# Fitting a helical minibinder to YbaB

The helices of YbaB, a DNA-binding protein from Actinoplanes, present a long strip of hydrophobic side chains interspersed with arginines. A binder must cover that oily surface while accommodating the positive charges along it.

Target sequence: MTRQADRDANRALRARFDDVVSQYERLRSGLDEMQERLSRMAVTAESPDGLVRATVGPRGQLINLELDPDIYRRADADELSRKILRTVEQAVAKTTDQVQEMVGEYLPADSGAARFMRDGNFGTLLSRQDRVMTEAGDDDGR

Starting minibinder, 93 residues: SLEEIIELIIETLQKLEDSFEDPEPKRMAKETKDAVKNEEPTSKNIMKFFEMAAKLFEKAMETGATPEDLKNVILALELIIAAMPQRAIEPSN

Backbone model:
């Protein structure tokens, strides 16, 4: 790399570091509020026929499951099991979306940290992360 | 998960320890890595890890570390930031 390219890279990296420190400070200042909001989170999904309702917390943990008394008249055990699983999965998907939205209020969506949280599989992300970091360091910020 | 993020932080700091030529950022990378490995990732300790890695960036810049090494310190800092909300989601510590 040329001397000019190295100086440009160092200025970009210093600016990136300062931005990361700013992200940290904003998140740190809001962390107690975010934790309080997460502690109150309970997300409910309902099966299409209204016979199953599932409520989950921010980690996807099942808090409550309600079955309409008519469900035993309408489905065998296998169908009931599948309906419950689908309803719980819907609730977990909603929770995941709400957690990501809440975290996004404290952490910019285009930050490296937010990207790591969205993907969930950090082992695979090492390869993607290397590409993203390289592109971010080389990009002309318009 | 929090455990996966912590493993990535340790891996990144190990790569930095191996890559730094100057003894001071090399030592600081090792110290940061050891803290992350040996201390519970409580909110307080995660903040400590961030502060250690931020000081590492400043020292690495001061001692003329390569752009690749500086990018990897920034990566470690971003992973530590991601650990903060992930810690808040976890049930109990």

All structures and binding outcomes here were computed, and none was checked by experiment. The binder began with helices 3 and 4 forming most of the interface, helped by helix 1. Each mutant was built on, and compared with, the best design so far, called the working design.

## The adjoining faces of helices 3 and 4

L75V shortened a binder leucine in helix 4 that rested on target Phe116. Computed binding held steady, and the mutation was not kept. Valine met target Phe122 and Leu126 instead, perhaps trading one hydrophobic contact for similar ones.

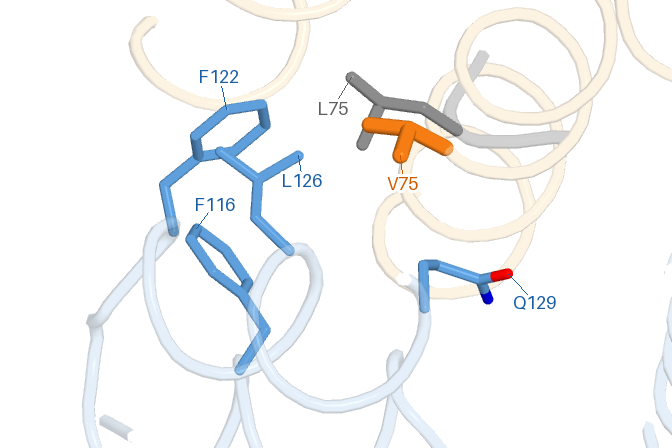
L75V near target Phe116, Phe122 and Leu126, with the old side chain gray, the new one orange and target residues blue. Each close-up shows one of several predicted models, with close polar atoms joined by dashes; the discussion ignores those that don't recur across predictions.

E51D trimmed a helix 3 glutamate that only grazed target Tyr24 and Arg28. Computed binding was essentially unchanged. Aspartate made no lasting contact, but there had been little to lose.

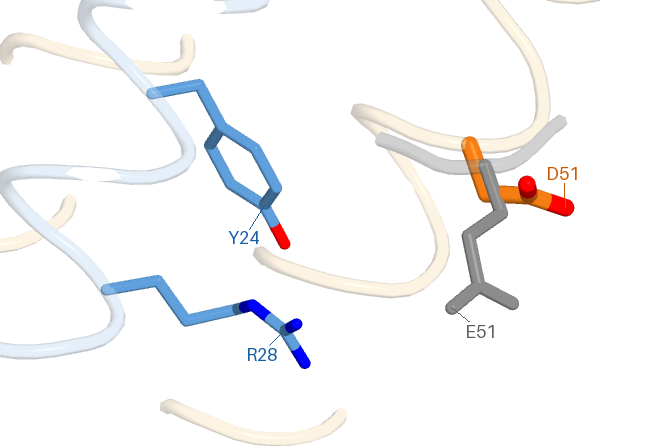
E51D with target Tyr24 and Arg28.

I81F enlarged a helix 4 isoleucine nestled among target Val20, Tyr24, Leu107 and Ala113. Computed binding went down. The ring reached target Gln23 and Leu27 but left Val20, and binder residues 82, 84 and 85 each lost contact with part of the target. The extra bulk probably disturbed the fit of its neighbours.

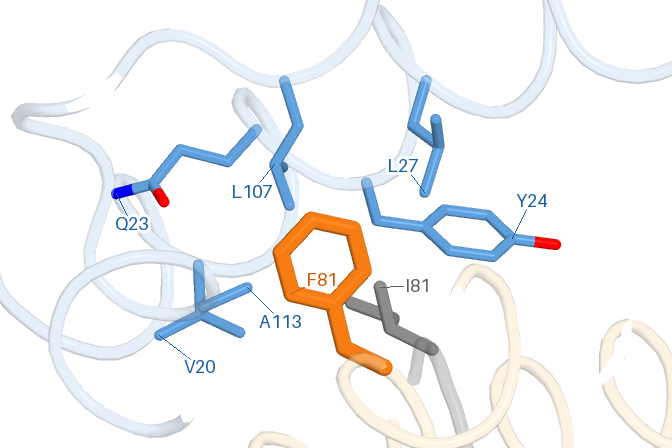
I81F among target Val20, Gln23, Tyr24, Leu27, Leu107 and Ala113.

E78Y replaced a helix 4 glutamate that formed a salt bridge with target Arg16 and lay against Val20 and Gly112. Here computed binding fell. Tyrosine turned to target Gln129 and Met133, apparently a poor exchange for the charge pair.

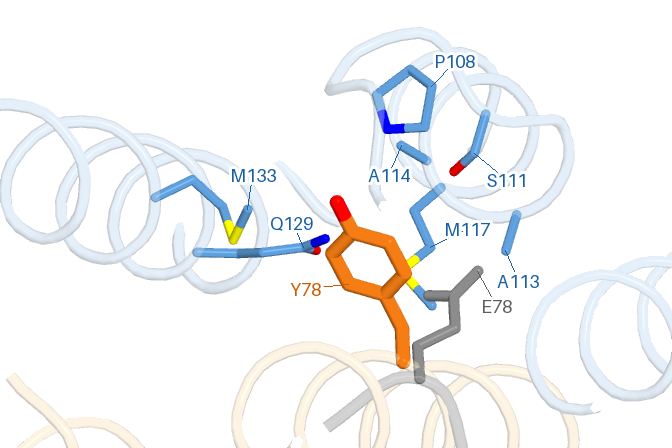
E78Y with target Ala113, Gln129 and Met133.

S1L+F50A+E51Q changed the binder's free N-terminal serine, the marginal Glu51, and Phe50, which covered target Val20, Val21 and Tyr24 from helix 3. Computed binding stayed level. Leu1 brushed target Phe122, Gln51 made no stable contact, and Ala50 retained only Tyr24. Binder Leu77 picked up Val20, possibly offsetting the missing ring.

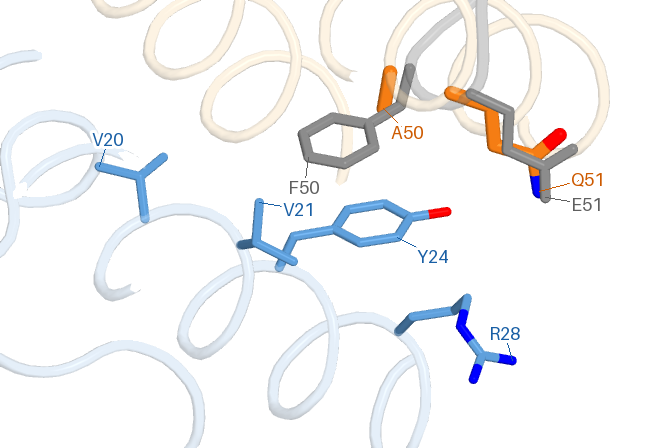
F50A+E51Q with target Val20, Val21, Tyr24 and Arg28.

## Along helix 4, from rim to core

E90D shortened a binder glutamate just within reach of target Arg59. Computed binding hardly moved, so the starting sequence remained the working design. Aspartate did form a salt bridge with Arg59, but exposed charge pairs often gain little because water competes for both partners.

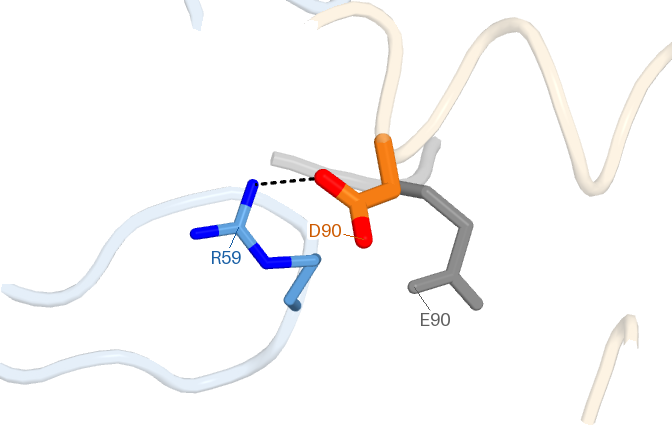
E90D beside target Arg59.

F50L+K71Y+L75Y altered binder Phe50 on the Val20 patch, Lys71 against target Leu13, and Leu75 against target Phe116. Computed binding dropped sharply. Leu50 kept only Tyr24, Tyr71 lay on Leu13 and Arg16, and Tyr75 found no stable partner. Since the earlier mutant tolerated alanine at 50, the tyrosines were likelier culprits, though neither was tested alone.

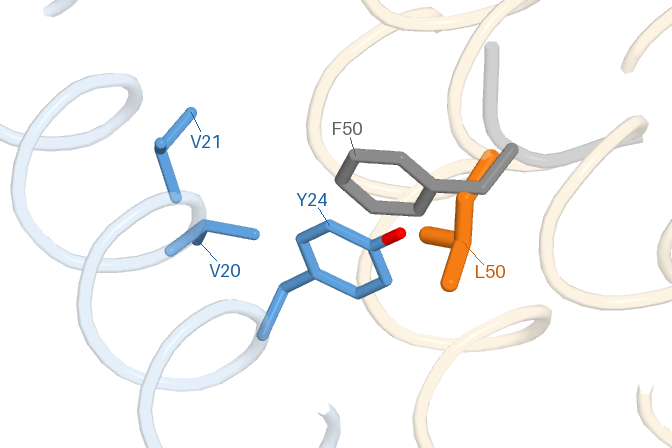
F50L with target Val20, Val21 and Tyr24.

P85V replaced a proline within binder helix 4 that touched target Met34, Val103 and Met117. Computed binding went up, and this became the working design. Valine kept Val103 and Met117 and exchanged Met34 for Leu27, while binder Ala82 gained Met117. Proline cannot donate a backbone hydrogen bond, so valine may have steadied the helix while still suiting the hydrophobic site.

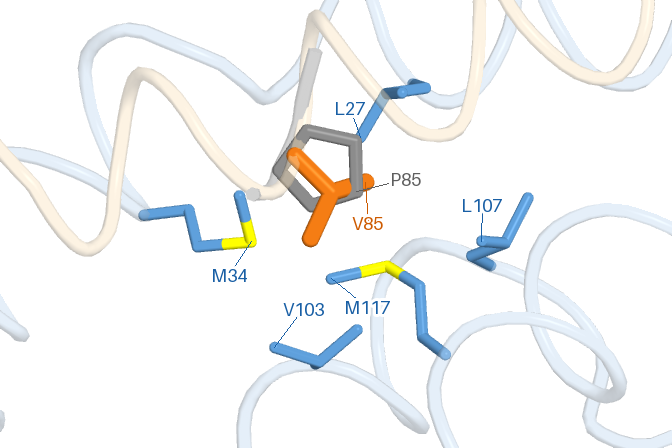
P85V among target Leu27, Met34, Val103 and Met117.

E78Y+A82I+M84F enlarged binder Glu78, paired with target Arg16; Ala82, against Phe116 and Met117; and Met84, spanning Tyr24, Leu27, Arg28 and Leu31. Computed binding went down steeply. Tyr78 kept Val20 without the salt bridge, Ile82 met Ala113 and Phe116, and Phe84 lost Tyr24. E78Y had already been unfavorable alone, and crowding may have added to the cost.

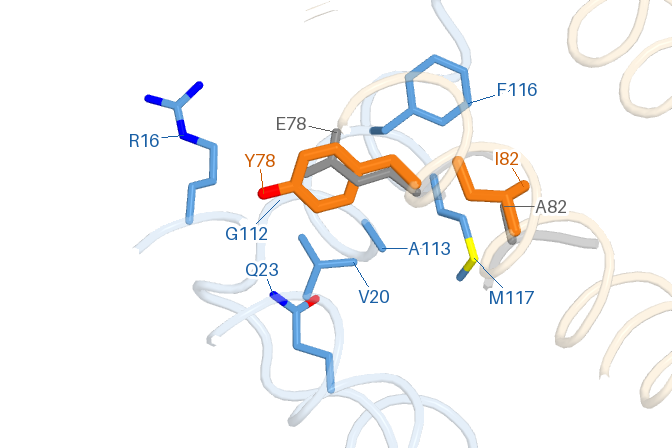
E78Y+A82I with target Arg16, Val20, Ala113, Phe116 and Met117.

## The ends and flanks of helix 4

I89L reshaped a binder side chain resting on target Val99. Computed binding was about the same. Leucine moved to target Leu38, suggesting that either hydrophobic partner served.

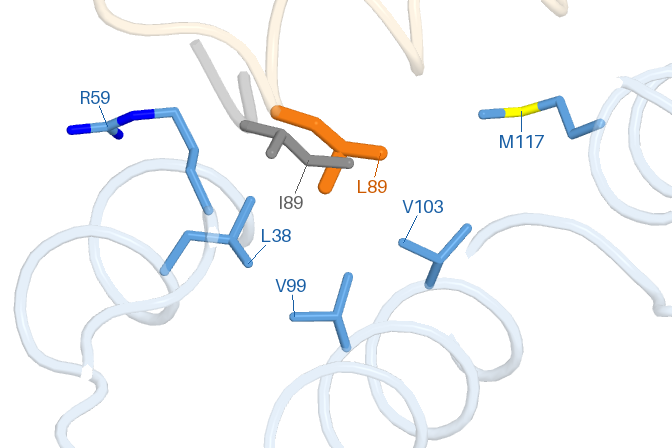
I89L with target Leu38 and Val99.

E68D shortened a binder glutamate that had no regular partner on the target. No real change in computed binding followed. Aspartate likewise stayed clear, preserving the charge outside the interface.

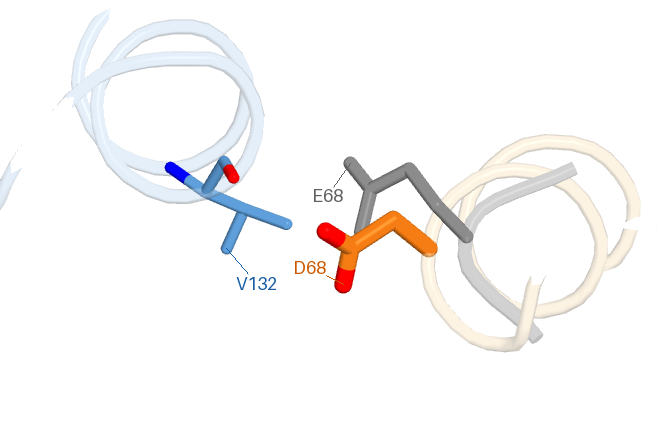
E68D with target Val132.

L75V+A82Y+M84V changed binder Leu75, now against target Leu125, along with Ala82 on Phe116 and Met117, and Met84 on the stretch from Tyr24 to Leu31. Computed binding remained where it was. Val75 skimmed Phe116, Tyr82 kept alanine's partners, and Val84 held Leu27 and Leu31. Position 82 could evidently accept a ring, at least with these smaller neighbours.

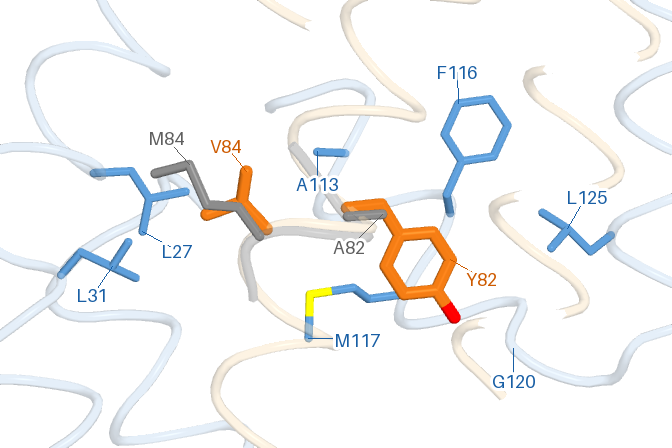
A82Y+M84V with target Leu27, Leu31, Phe116 and Met117.

M47I+K71E+L75I altered binder Met47, which lay on target Tyr24 and Arg28, Lys71 on Leu13, and Leu75 on Leu125. Computed binding again held level. Glu71 kept Leu13 and formed a salt bridge with Arg16, Ile75 shifted to Phe116, and Ile47 lost Tyr24. Gains and losses may have cancelled.

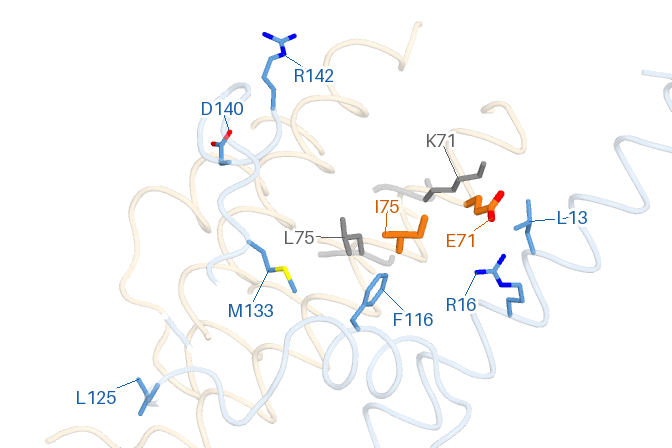
K71E+L75I with target Leu13, Arg16, Phe116 and Leu125.

L77M+Q86P+A88S changed binder Leu77 on target Phe17, Gln86 on Met117, and Ala88, loosely adjoining Leu31, Met34, Gln35 and Leu38. Computed binding plunged. The binder shifted on the target; Met77 touched Phe17 and Val20, but Pro86 and Ser88 made no lasting contacts. Proline plausibly disrupted helix 4, although its effect was not isolated.

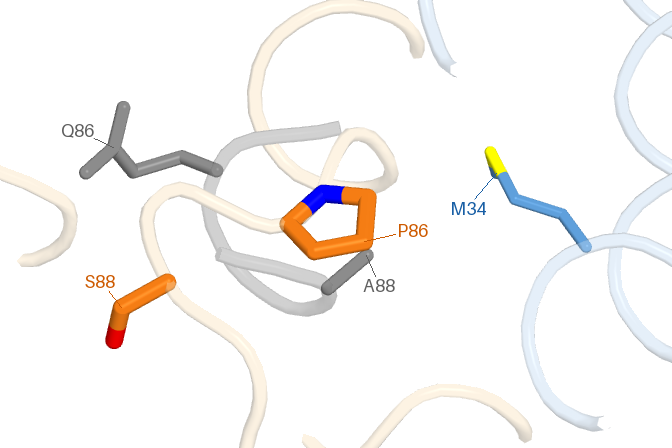
Q86P+A88S with target Met34, the old binder overlaid on the new pose.

F50V+P67E+K71F replaced binder Phe50 on the Val20 patch, Pro67 at the fringe of target Leu13, and Lys71 against that same leucine. Computed binding showed no clear movement, leaving the P85V mutant as the working design. Val50 retained only Tyr24, while Phe71 touched Leu13, Arg16 and Gln129. Glu67 reached Ala9 and Leu13 but approached the target's like-charged Asp6, which may have offset the added packing.

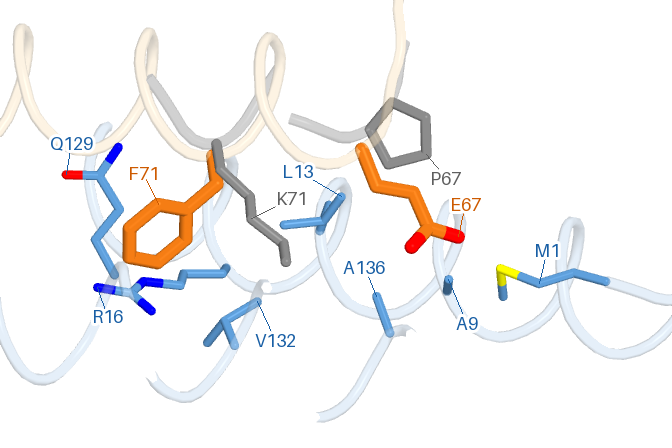
P67E+K71F with target Ala9, Leu13, Arg16 and Gln129.

K15E+K71E+P91S changed binder Lys15, away from the interface in helix 1, Lys71 on target Leu13, and Pro91 against target Arg59. Computed binding rose, and all three mutations were kept. Glu15 stayed off the target, Glu71 paired with Arg16 while keeping Leu13, Ser91 grazed Gln35, and binder Ser92 gained Leu38. Better charge matching and a freer tail may both have helped. The same salt bridge had appeared in an earlier mutant without a net gain, so K71E could not take sole credit.

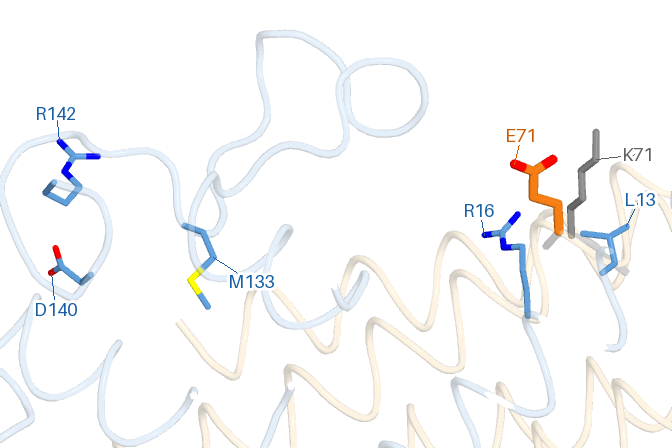
K71E with target Leu13 and Arg16.

## The whole interface

The best design carried K15E+K71E+P85V+P91S. Its computed binding was far above that of the start, and the interface was predicted with confidence.

Final sequence: SLEEIIELIIETLQELEDSFEDPEPKRMAKETKDAVKNEEPTSKNIMKFFEMAAKLFEKAMETGATPEDLENVILALELIIAAMVQRAIESSN

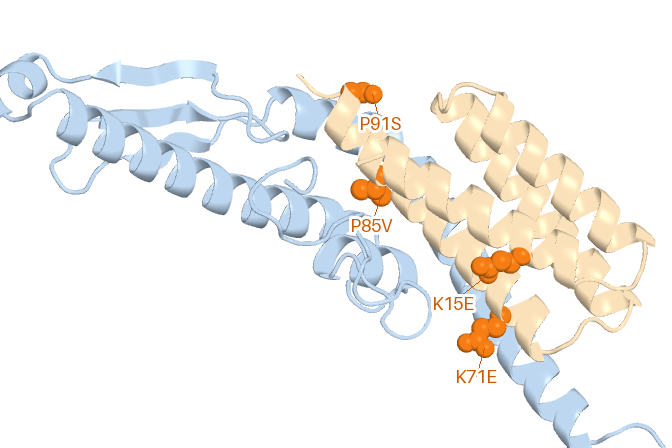
The final complex, with the target pale blue, the binder pale orange and the mutated side chains as orange spheres.

The predictions favored an unbroken helix 4 with a hydrophobic face. Binder Leu70, Ile74 and Leu77 covered the target's Leu13 and Phe17 patch, with Ala54 and Phe57 joining from helix 3. Ile81, Met84 and Val85 filled the region around target Tyr24, Leu27, Val103 and Leu107, while Ile5, Leu8, Leu79 and Ala82 met Phe116. Isoleucine was preferred to phenylalanine at 81, and valine to proline at 85. Smaller side chains at 50 and 84 were tolerated in some combinations, as were valine and isoleucine at 75.

The favored design also set acids beside the target's arginines: binder Glu58 with Arg14, Glu11 with Arg131, and Glu71 with Arg16, which had earlier paired with Glu78. An added salt bridge did not by itself ensure better computed binding. The predictions argued against a ring at 81, tyrosine at 78 and proline in the body of helix 4 and, less certainly, against tyrosines together at 71 and 75.